User: The target is a bacterial microcompartments protein.

Target sequence: MTQEALGMIETRGLVGSIEAADAMVKAANVTLVGQRLTGGGLVTVMVRGDVGAVKAAVDAGTAAATRVGEVISTHVIPRPHTDTETILPSPQGGRTENVSISQD

Starting binder: PSLEERKAIVLELLKEAKKEGKYETAEVIFKDEDGDESELKNNLDSISVEEIKKNIDIFFAYAPDAKPIEIKKTRKEEAHQ

Predicted complex (target, then binder):
């Protein structure tokens, strides 16, 4: 049972995604759980941690990524739905797909 | 409201904020069944309507019970001068 918050930063391009990931883990006690190519050159970086840490990480990552690229969107979800077979990246941040989001 | 109705509400809010052209960001605040607040924030000049739709789908995949309760729009500072 996972009770951690989920934070996401979506950038246009890989460079911004890498910068965001670096800044997030340096700014707060969060775990980088992966990145995902969402199509059209967009890359999403995801972290988990307590909600305050996740919010701080997303703020820092956004500022850092904006200096080198385009930040498209961010998400902060304090209690993501944990009892479904929704998409959670592996702990090692593999290049995993979005598993079926049933409505698409 | 149904999930599809909530997605449509968020989409229209973000489209209108983007169309006005005077906002740098728009942040939709949600409340779930447990009372926790979630957020979806878009940089309006950087995101297309198609990308907004994708982000809404991703958000609700992780938070299917979230209800939009507020939109916070940040004006472009240069346009304000």
């Amino acid at each position: 049972m996972t009770q951690e918050a989920l934070g996401m930063i979506e950038t246009r391009g890989l460079v911004g995604s890498i910068e965001a990931a670096d800044a997030m883990v340096k700014a707060a006690n969060v775990t980088l759980v992966g990145q995902r190519l969402t199509g059209g050159g967009l890359v999403t970086v995801m972290v988990r941690g307590d909600v305050g840490a996740v919010k701080a990480a997303v703020d820092a990552g956004t500022a850092a990524a904006t200096r080198v690229g385009e930040v498209i969107s961010t998400h902060v979800i304090p209690r993501p739905h944990t009892d479904t077979e929704t998409i959670l990246p592996s702990p090692q941040g593999g290049r995993t797909e979005n598993v079926s989001i049933s409505q698409d | 409201p149904s999930l599809e109705e909530r997605k449509a509400i968020v989409l229209e809010l973000l489209k209108e904020a983007k169309k006005e052209g005077k906002y740098e960001t728009a942040e939709v605040i949600f409340k779930d069944e447990d009372g926790d607040e979630s957020e979806l924030k878009n940089n309006l000049d950087s995101i297309s309507v198609e990308e907004i739709k994708k982000n809404i789908d991703i958000f609700f995949a992780y938070a299917p019970d979230a209800k939009p309760i507020e939109i916070k729009k940040t004006r472009k500072e240069e346009a304000h001068q």

All structures and binding effects here are computed predictions, not measurements.

The first mutant has E39→L and N43→D. Binder E39 pairs backbones with target V76, while N43 hydrogen-bonds to target V71 and I72. True or false: it binds about as well as the starting design?

Expert: False; predicted binding is worse, so the start remains the running best. No reliable pose emerges, leaving the cause unclear.

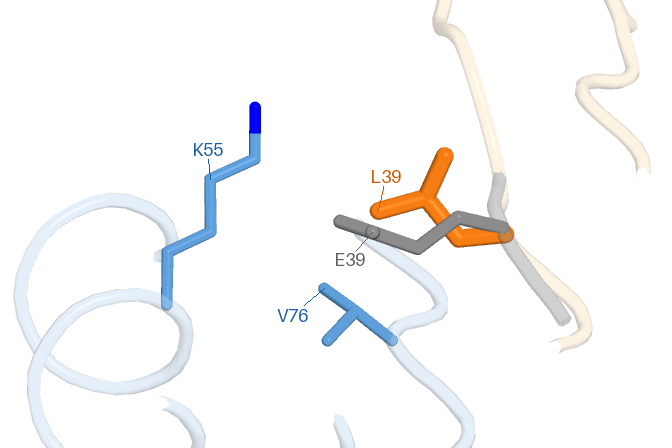
E39→L near target K55 and V76, with the old side chain gray, the new one orange and target residues blue. Only one of the repeated predictions is pictured each time, with dashes for its possible hydrogen bonds; a bond that most other predictions lack is treated as absent in the text.

User: Binder S38 grazes target V76, I77 and P78, and N43 bonds to target V71 and I72. Would you expect S38→M with N43→L to destabilise the complex?

Expert: Yes, it is likely destabilised. The binder's placement is uncertain, but leucine cannot reproduce asparagine's side-chain hydrogen bond to the V71 backbone, which may matter.

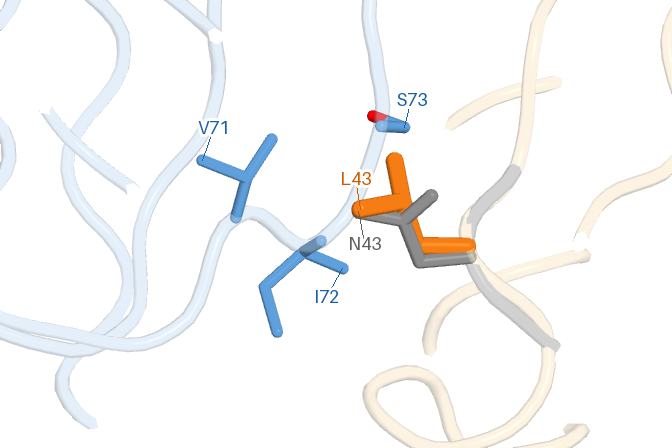
N43→L overlaid on the earlier pose, beside target V71, I72 and S73.

User: I'm considering ordering S38→L with A61→M. Binder S38 skims target V76 to P78, and A61 skims target T86. Better or worse?

Expert: Far worse, by prediction, with no dependable binding mode. The extra bulk may not fit at one or both sites.

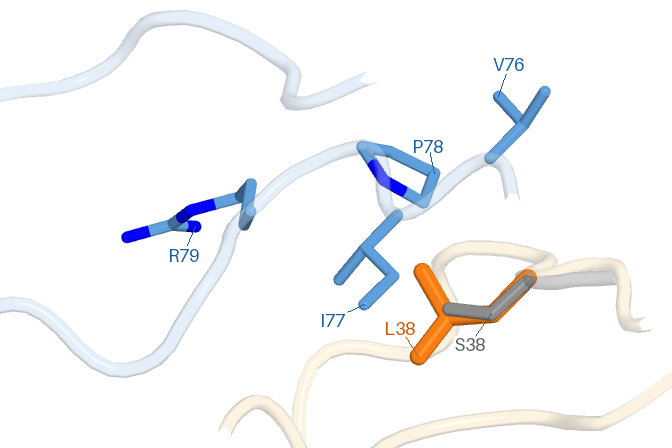
S38→L overlaid on the earlier pose, beside target V76 to R79.

User: Binder K41 pairs backbones with target T74, and loop residue I47 rests against target I72. K41→Y with I47→H binds about like the running best: true or false?

Expert: False; computed binding is far worse. The pose is unresolved, though a polar histidine plausibly suits the greasy I72 less than isoleucine does.

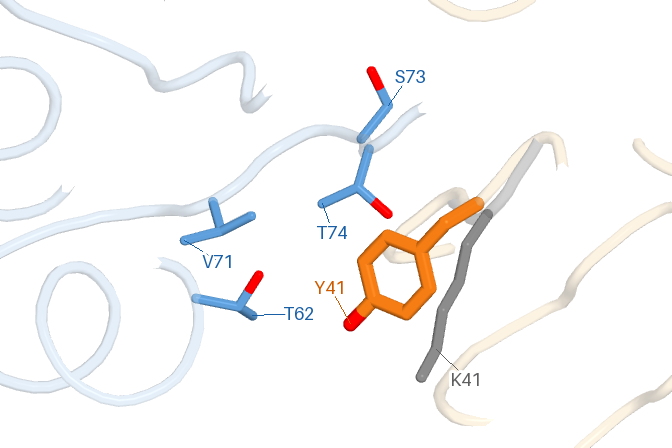
K41→Y overlaid on the earlier pose, near target T62, V71, S73 and T74.

User: Would K41→S with I47→Q, at those same contacts with target T74 and I72, destabilise the complex?

Expert: Yes, likely so, and again no pose is trustworthy. Both mutants make binder position 47 more polar, suggesting it needs a hydrophobic residue, although neither isolates it.

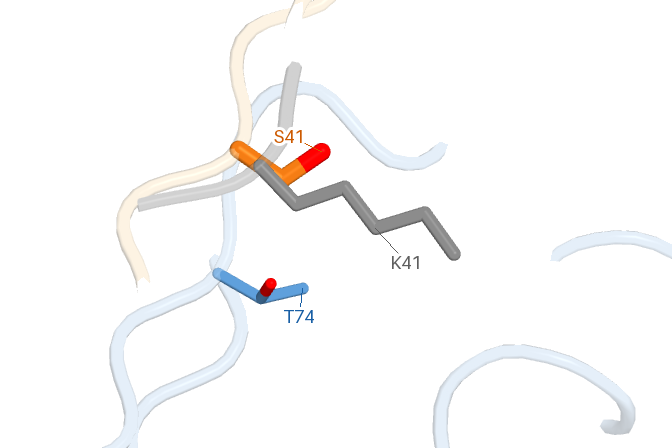
K41→S beside target T74.

User: Binder D34 forms a salt bridge with target R79, and A63 brushes target I77. If I order D34→P with A63→E, is binding better or worse?

Expert: Predicted binding drops sharply, with no clear docking arrangement. Proline removes a charge and restricts its loop, while glutamate may bring charge near a hydrophobic patch; either could hurt.

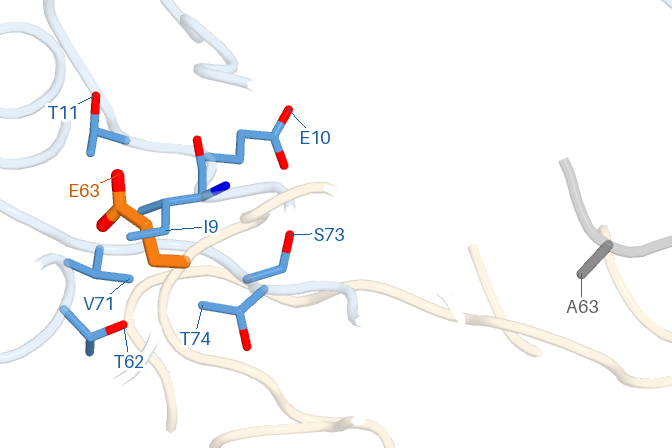
A63→E overlaid on the earlier pose, with target E10, V71, S73 and T74.

User: D34→E and K41→L alter the binder's partners for target R79 and T74. My claim is that binding stays about equal. True or false?

Expert: True in the predictions, and the running best stays. E34 hardly reaches R79, and binder E39 stops leaning on target V76, but L41 keeps the backbone bond to T74. Apparently neither that salt bridge nor the lysine side chain is essential.

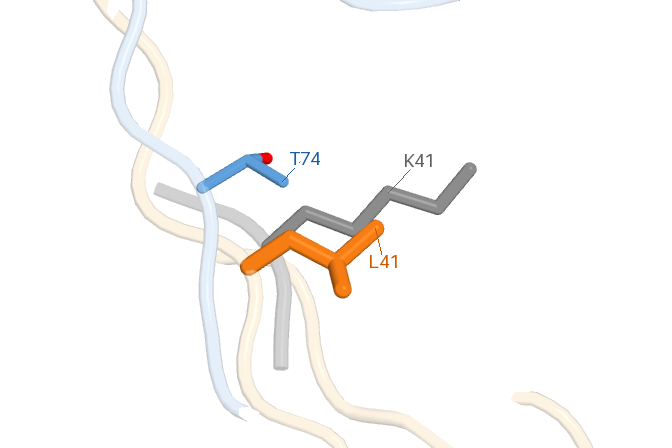
K41→L beside target T74.

User: Binder S38 lightly touches target V76 to P78, while S46 hydrogen-bonds to target R12 and E70 and lies against I72. Would S38→T with S46→L destabilise the complex?

Expert: Yes, a large destabilisation is predicted. Leucine might crowd the loop, but without a credible pose neither mutation can be singled out.

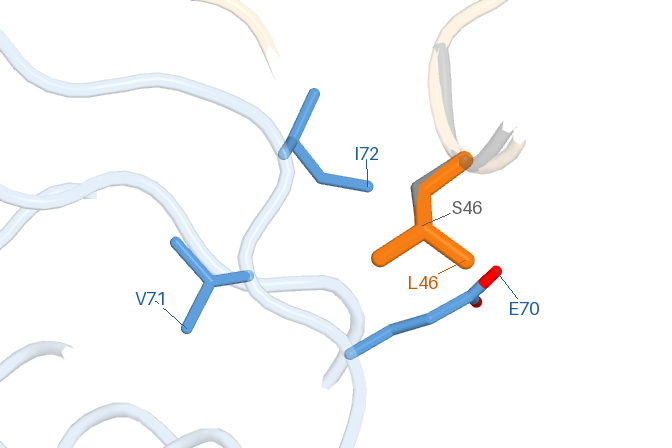
S46→L overlaid on the earlier pose, beside target E70, V71 and I72.

User: I'm weighing an order for D36→Y with I58→R. Binder D36, on the second strand, contacts target P78 and R79; I58, on the second helix, contacts target M8. Better or worse?

Expert: Better; predicted binding improves, and this becomes the running best. Y36 keeps both contacts and adds a hydrogen bond to R79. R58 forms a salt bridge with target E10, and binder E39 gains one with target K55. The added polar pairings probably help, though the credit cannot be divided.

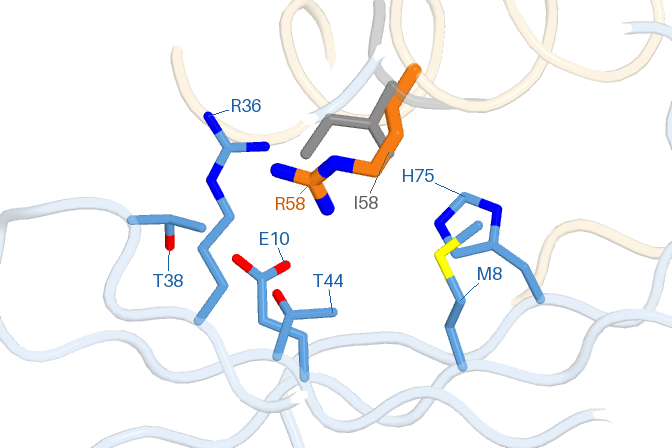
I58→R among target M8, E10, T44 and H75.

User: Binder S46 now touches target I72 and bonds through its backbone to R12; binder E51 salt-bridges to target R12 and touches L42. True or false: S46→V with E51→D binds about equally?

Expert: True, as modelled, so neither is kept. V46 retains the backbone bond and nestles against target E70 and I72, while the shorter D51 loses the salt bridge and scarcely meets L42. A gain and a loss may cancel.

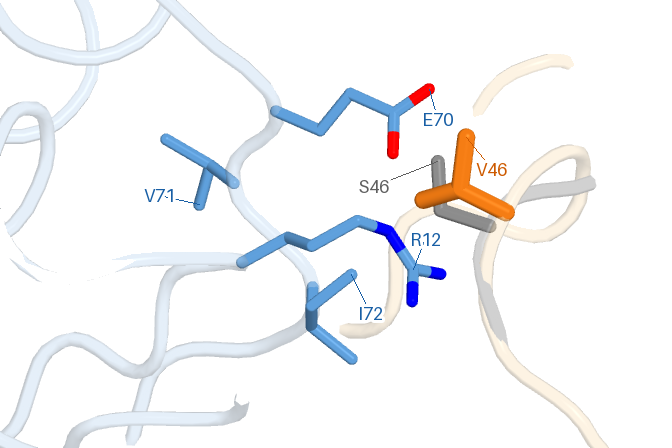
S46→V beside target R12, E70 and I72.

User: Would Y36→Q with S46→D destabilise the complex? Binder Y36 engages target P78 and R79, and S46 engages target R12 and I72.

Expert: Yes, it is likely destabilised. Q36 keeps only P78, and D46 puts negative charge beside target E70. Binder N43 gains packing against I72, but binder E39 and E51 lose their salt bridges. Repulsion and lost pairings could both contribute.

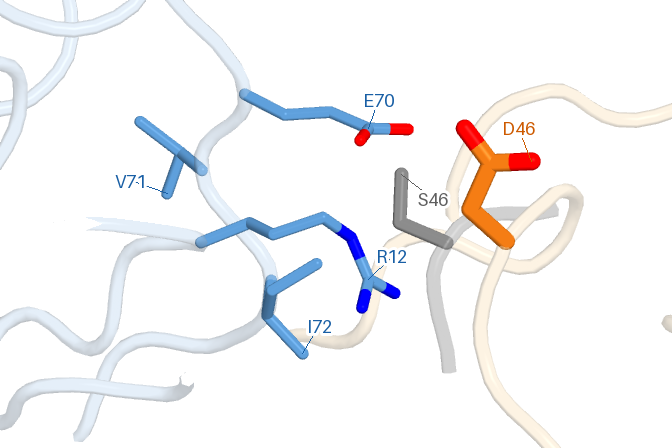
S46→D beside target R12, E70 and I72.

User: Another candidate to order is N43→Y with F59→N. Binder N43 bonds to target V71 and I72, and F59 lies against target H75 and I77. Better or worse?

Expert: Expected binding is far worse, and no pose can be trusted. Losing the aromatic ring at 59 may cost packing, and tyrosine may be too large for asparagine's role at 43.

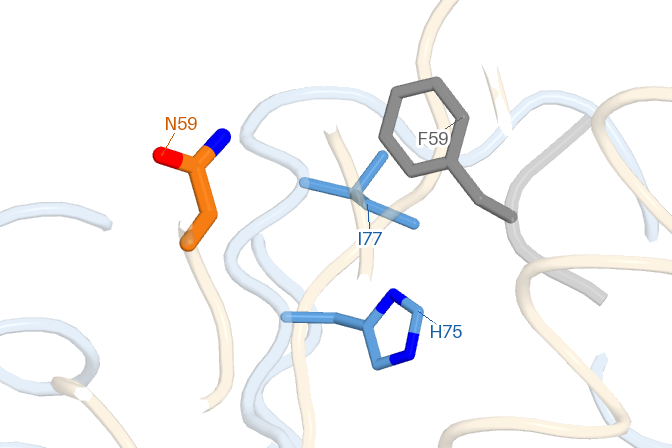
F59→N overlaid on the earlier pose, beside target H75 and I77.

User: Take S46→V with F59→H, where serine meets target R12 and I72, and phenylalanine meets target H75 and I77. Binding is about equal: true or false?

Expert: False; predicted binding is far better, making this the running best. V46 adds packing against target E70. H59 preserves both ring contacts and adds a hydrogen bond to H75. A ring that can also hydrogen-bond seems well suited here, but valine may share the credit.

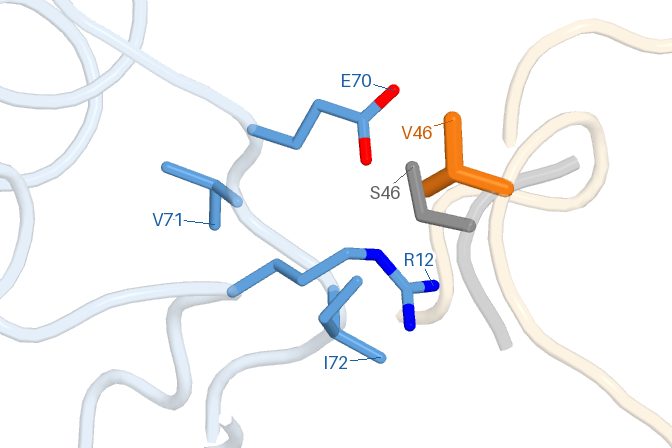
S46→V with target R12, E70, V71 and I72.

User: Binder E4 has no lasting target contact, and S38 now rests on target I77. Would you expect E4→F with S38→M to destabilise the complex?

Expert: Yes, strongly, according to the prediction. F4 makes no lasting contact either. M38 reaches target I77 and P78, but binder H59 loses both its bond and its packing with target H75. Methionine may disturb that neighbouring interaction.

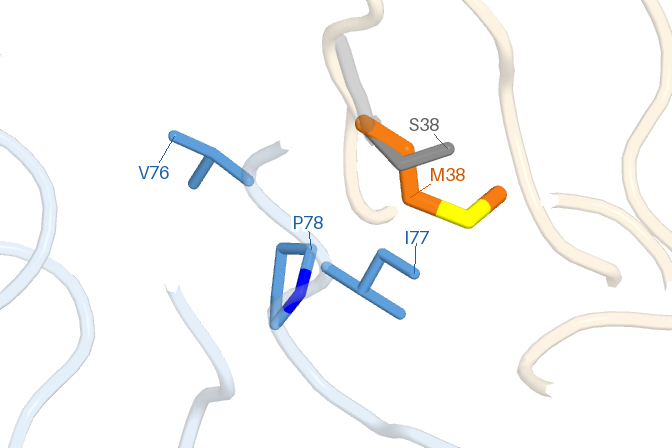
S38→M beside target V76, I77 and P78.

User: What about ordering L3→I with K7→I? Both sit on the binder's first helix without steady target contacts. Better or worse?

Expert: Neither; computed binding is about the same, and the running best stands. Binder Y62 picks up target I87, but neither isoleucine engages the target consistently, which probably explains the indifference.

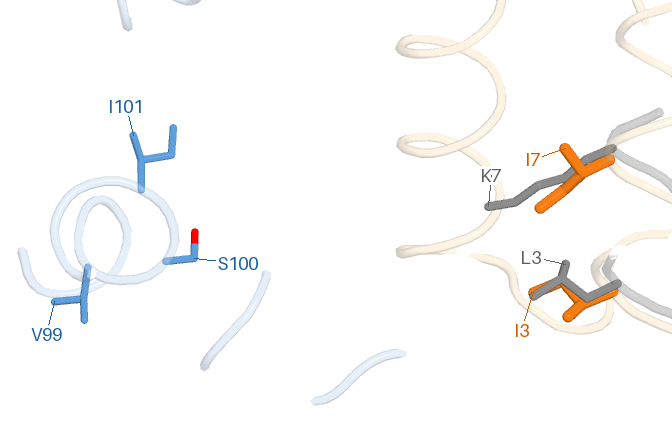
L3→I and K7→I with target V99, S100 and I101.

User: Binder N42 grazes target I72 and S73, while R58 touches target M8 and salt-bridges to E10. True or false: N42→Y with R58→V matches the running best?

Expert: False; modelled binding is worse. Y42 leans on S73, V58 contacts target M8 and H75, and binder N55 gains a bond to H75. These additions apparently fail to make up for the lost salt bridge, though tyrosine could carry its own cost.

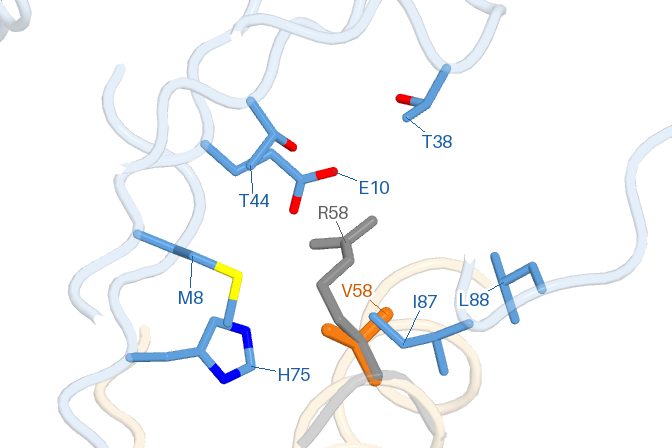
R58→V among target M8, E10, T44 and H75.

User: Would N42→V with E51→D destabilise the complex? Binder N42 skims target I72 and S73, and E51 pairs with target R12 and touches target L42.

Expert: No, it is likely stabilised, and this becomes the running best. V42 still only skims its neighbours, D51 keeps L42 but loses the salt bridge, and binder N55 gains a bond to target H75. The contacts don't fully explain the gain. Valine's preference for strands may help, since E51→D brings no improvement in its earlier pairing.

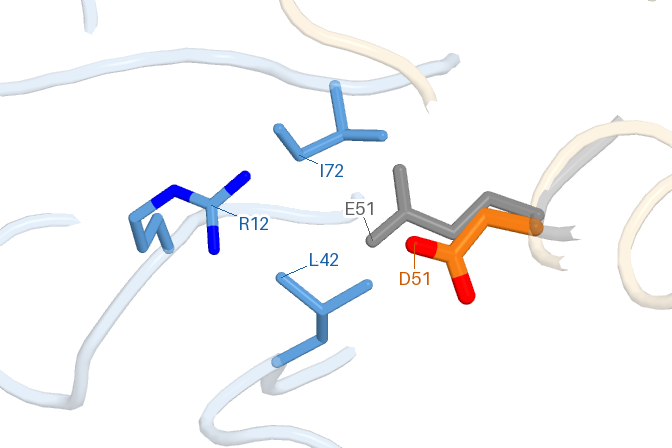
E51→D near target R12, L42 and I72.

User: I could order D34→N with A63→L. Binder D34 now lacks a steady partner, and A63 just brushes target I77. Better or worse?

Expert: Worse; predicted binding drops, so neither is kept. N34 stays unengaged while L63 presses on I77. The binder shifts, its R58 gaining a bond to target T44 and its S38 losing I77. Leucine's bulk may push it out of a better fit.

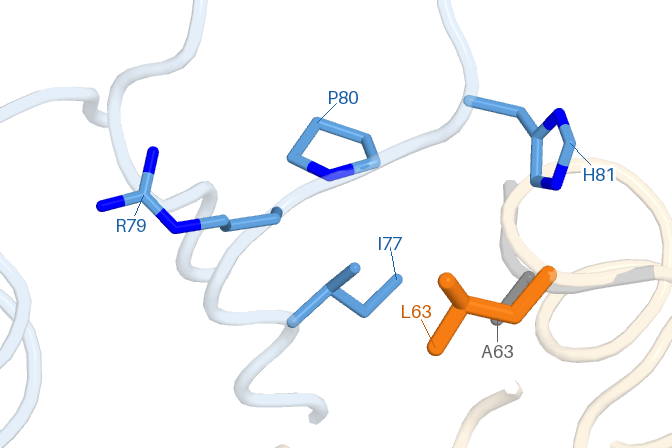
A63→L near target I77, R79, P80 and H81.

User: Which design is best overall, and what does this target want?

Expert: The best carries D36→Y, N42→V, S46→V, E51→D, I58→R and F59→H, and is predicted to bind far better than the start, with a confidently modelled interface.

Final binder: PSLEERKAIVLELLKEAKKEGKYETAEVIFKDEDGYESELKVNLDVISVEDIKKNIDRHFAYAPDAKPIEIKKTRKEEAHQ

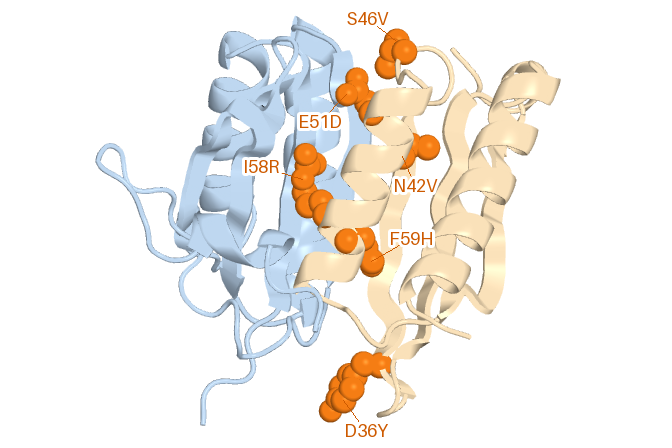
The final complex, with the target pale blue, the binder pale orange and side chains changed from the start as orange spheres.

The predictions favor a binder strand whose E39, K41 and N43 pair backbones with target V76, T74 and I72. Asparagine at 43 also bonds to the target's V71 backbone, and every mutant replacing it fares worse, always alongside another mutation. On either side, they favor tyrosine at 36 against target P78 and R79, and hydrophobic V46 and I47 over target I72.

On the binder's second helix, they favor polar N55 bonding to target E10, S73 and H75, positive R58 facing target E10, and a hydrogen-bonding ring at 59 against target H75 and I77. Aromatic Y62 covers target L6, M8, I77 and P80, though neither it nor N55 is tested by mutation. Salt bridges from binder positions 34 and 51 appear dispensable.

With the caution that all mutations come in pairs, the predictions favor avoiding larger side chains at binder positions 38 and 63, leucine or negative charge at 46, polar residues at 47, and loss of the charge at 58 or the ring at 59.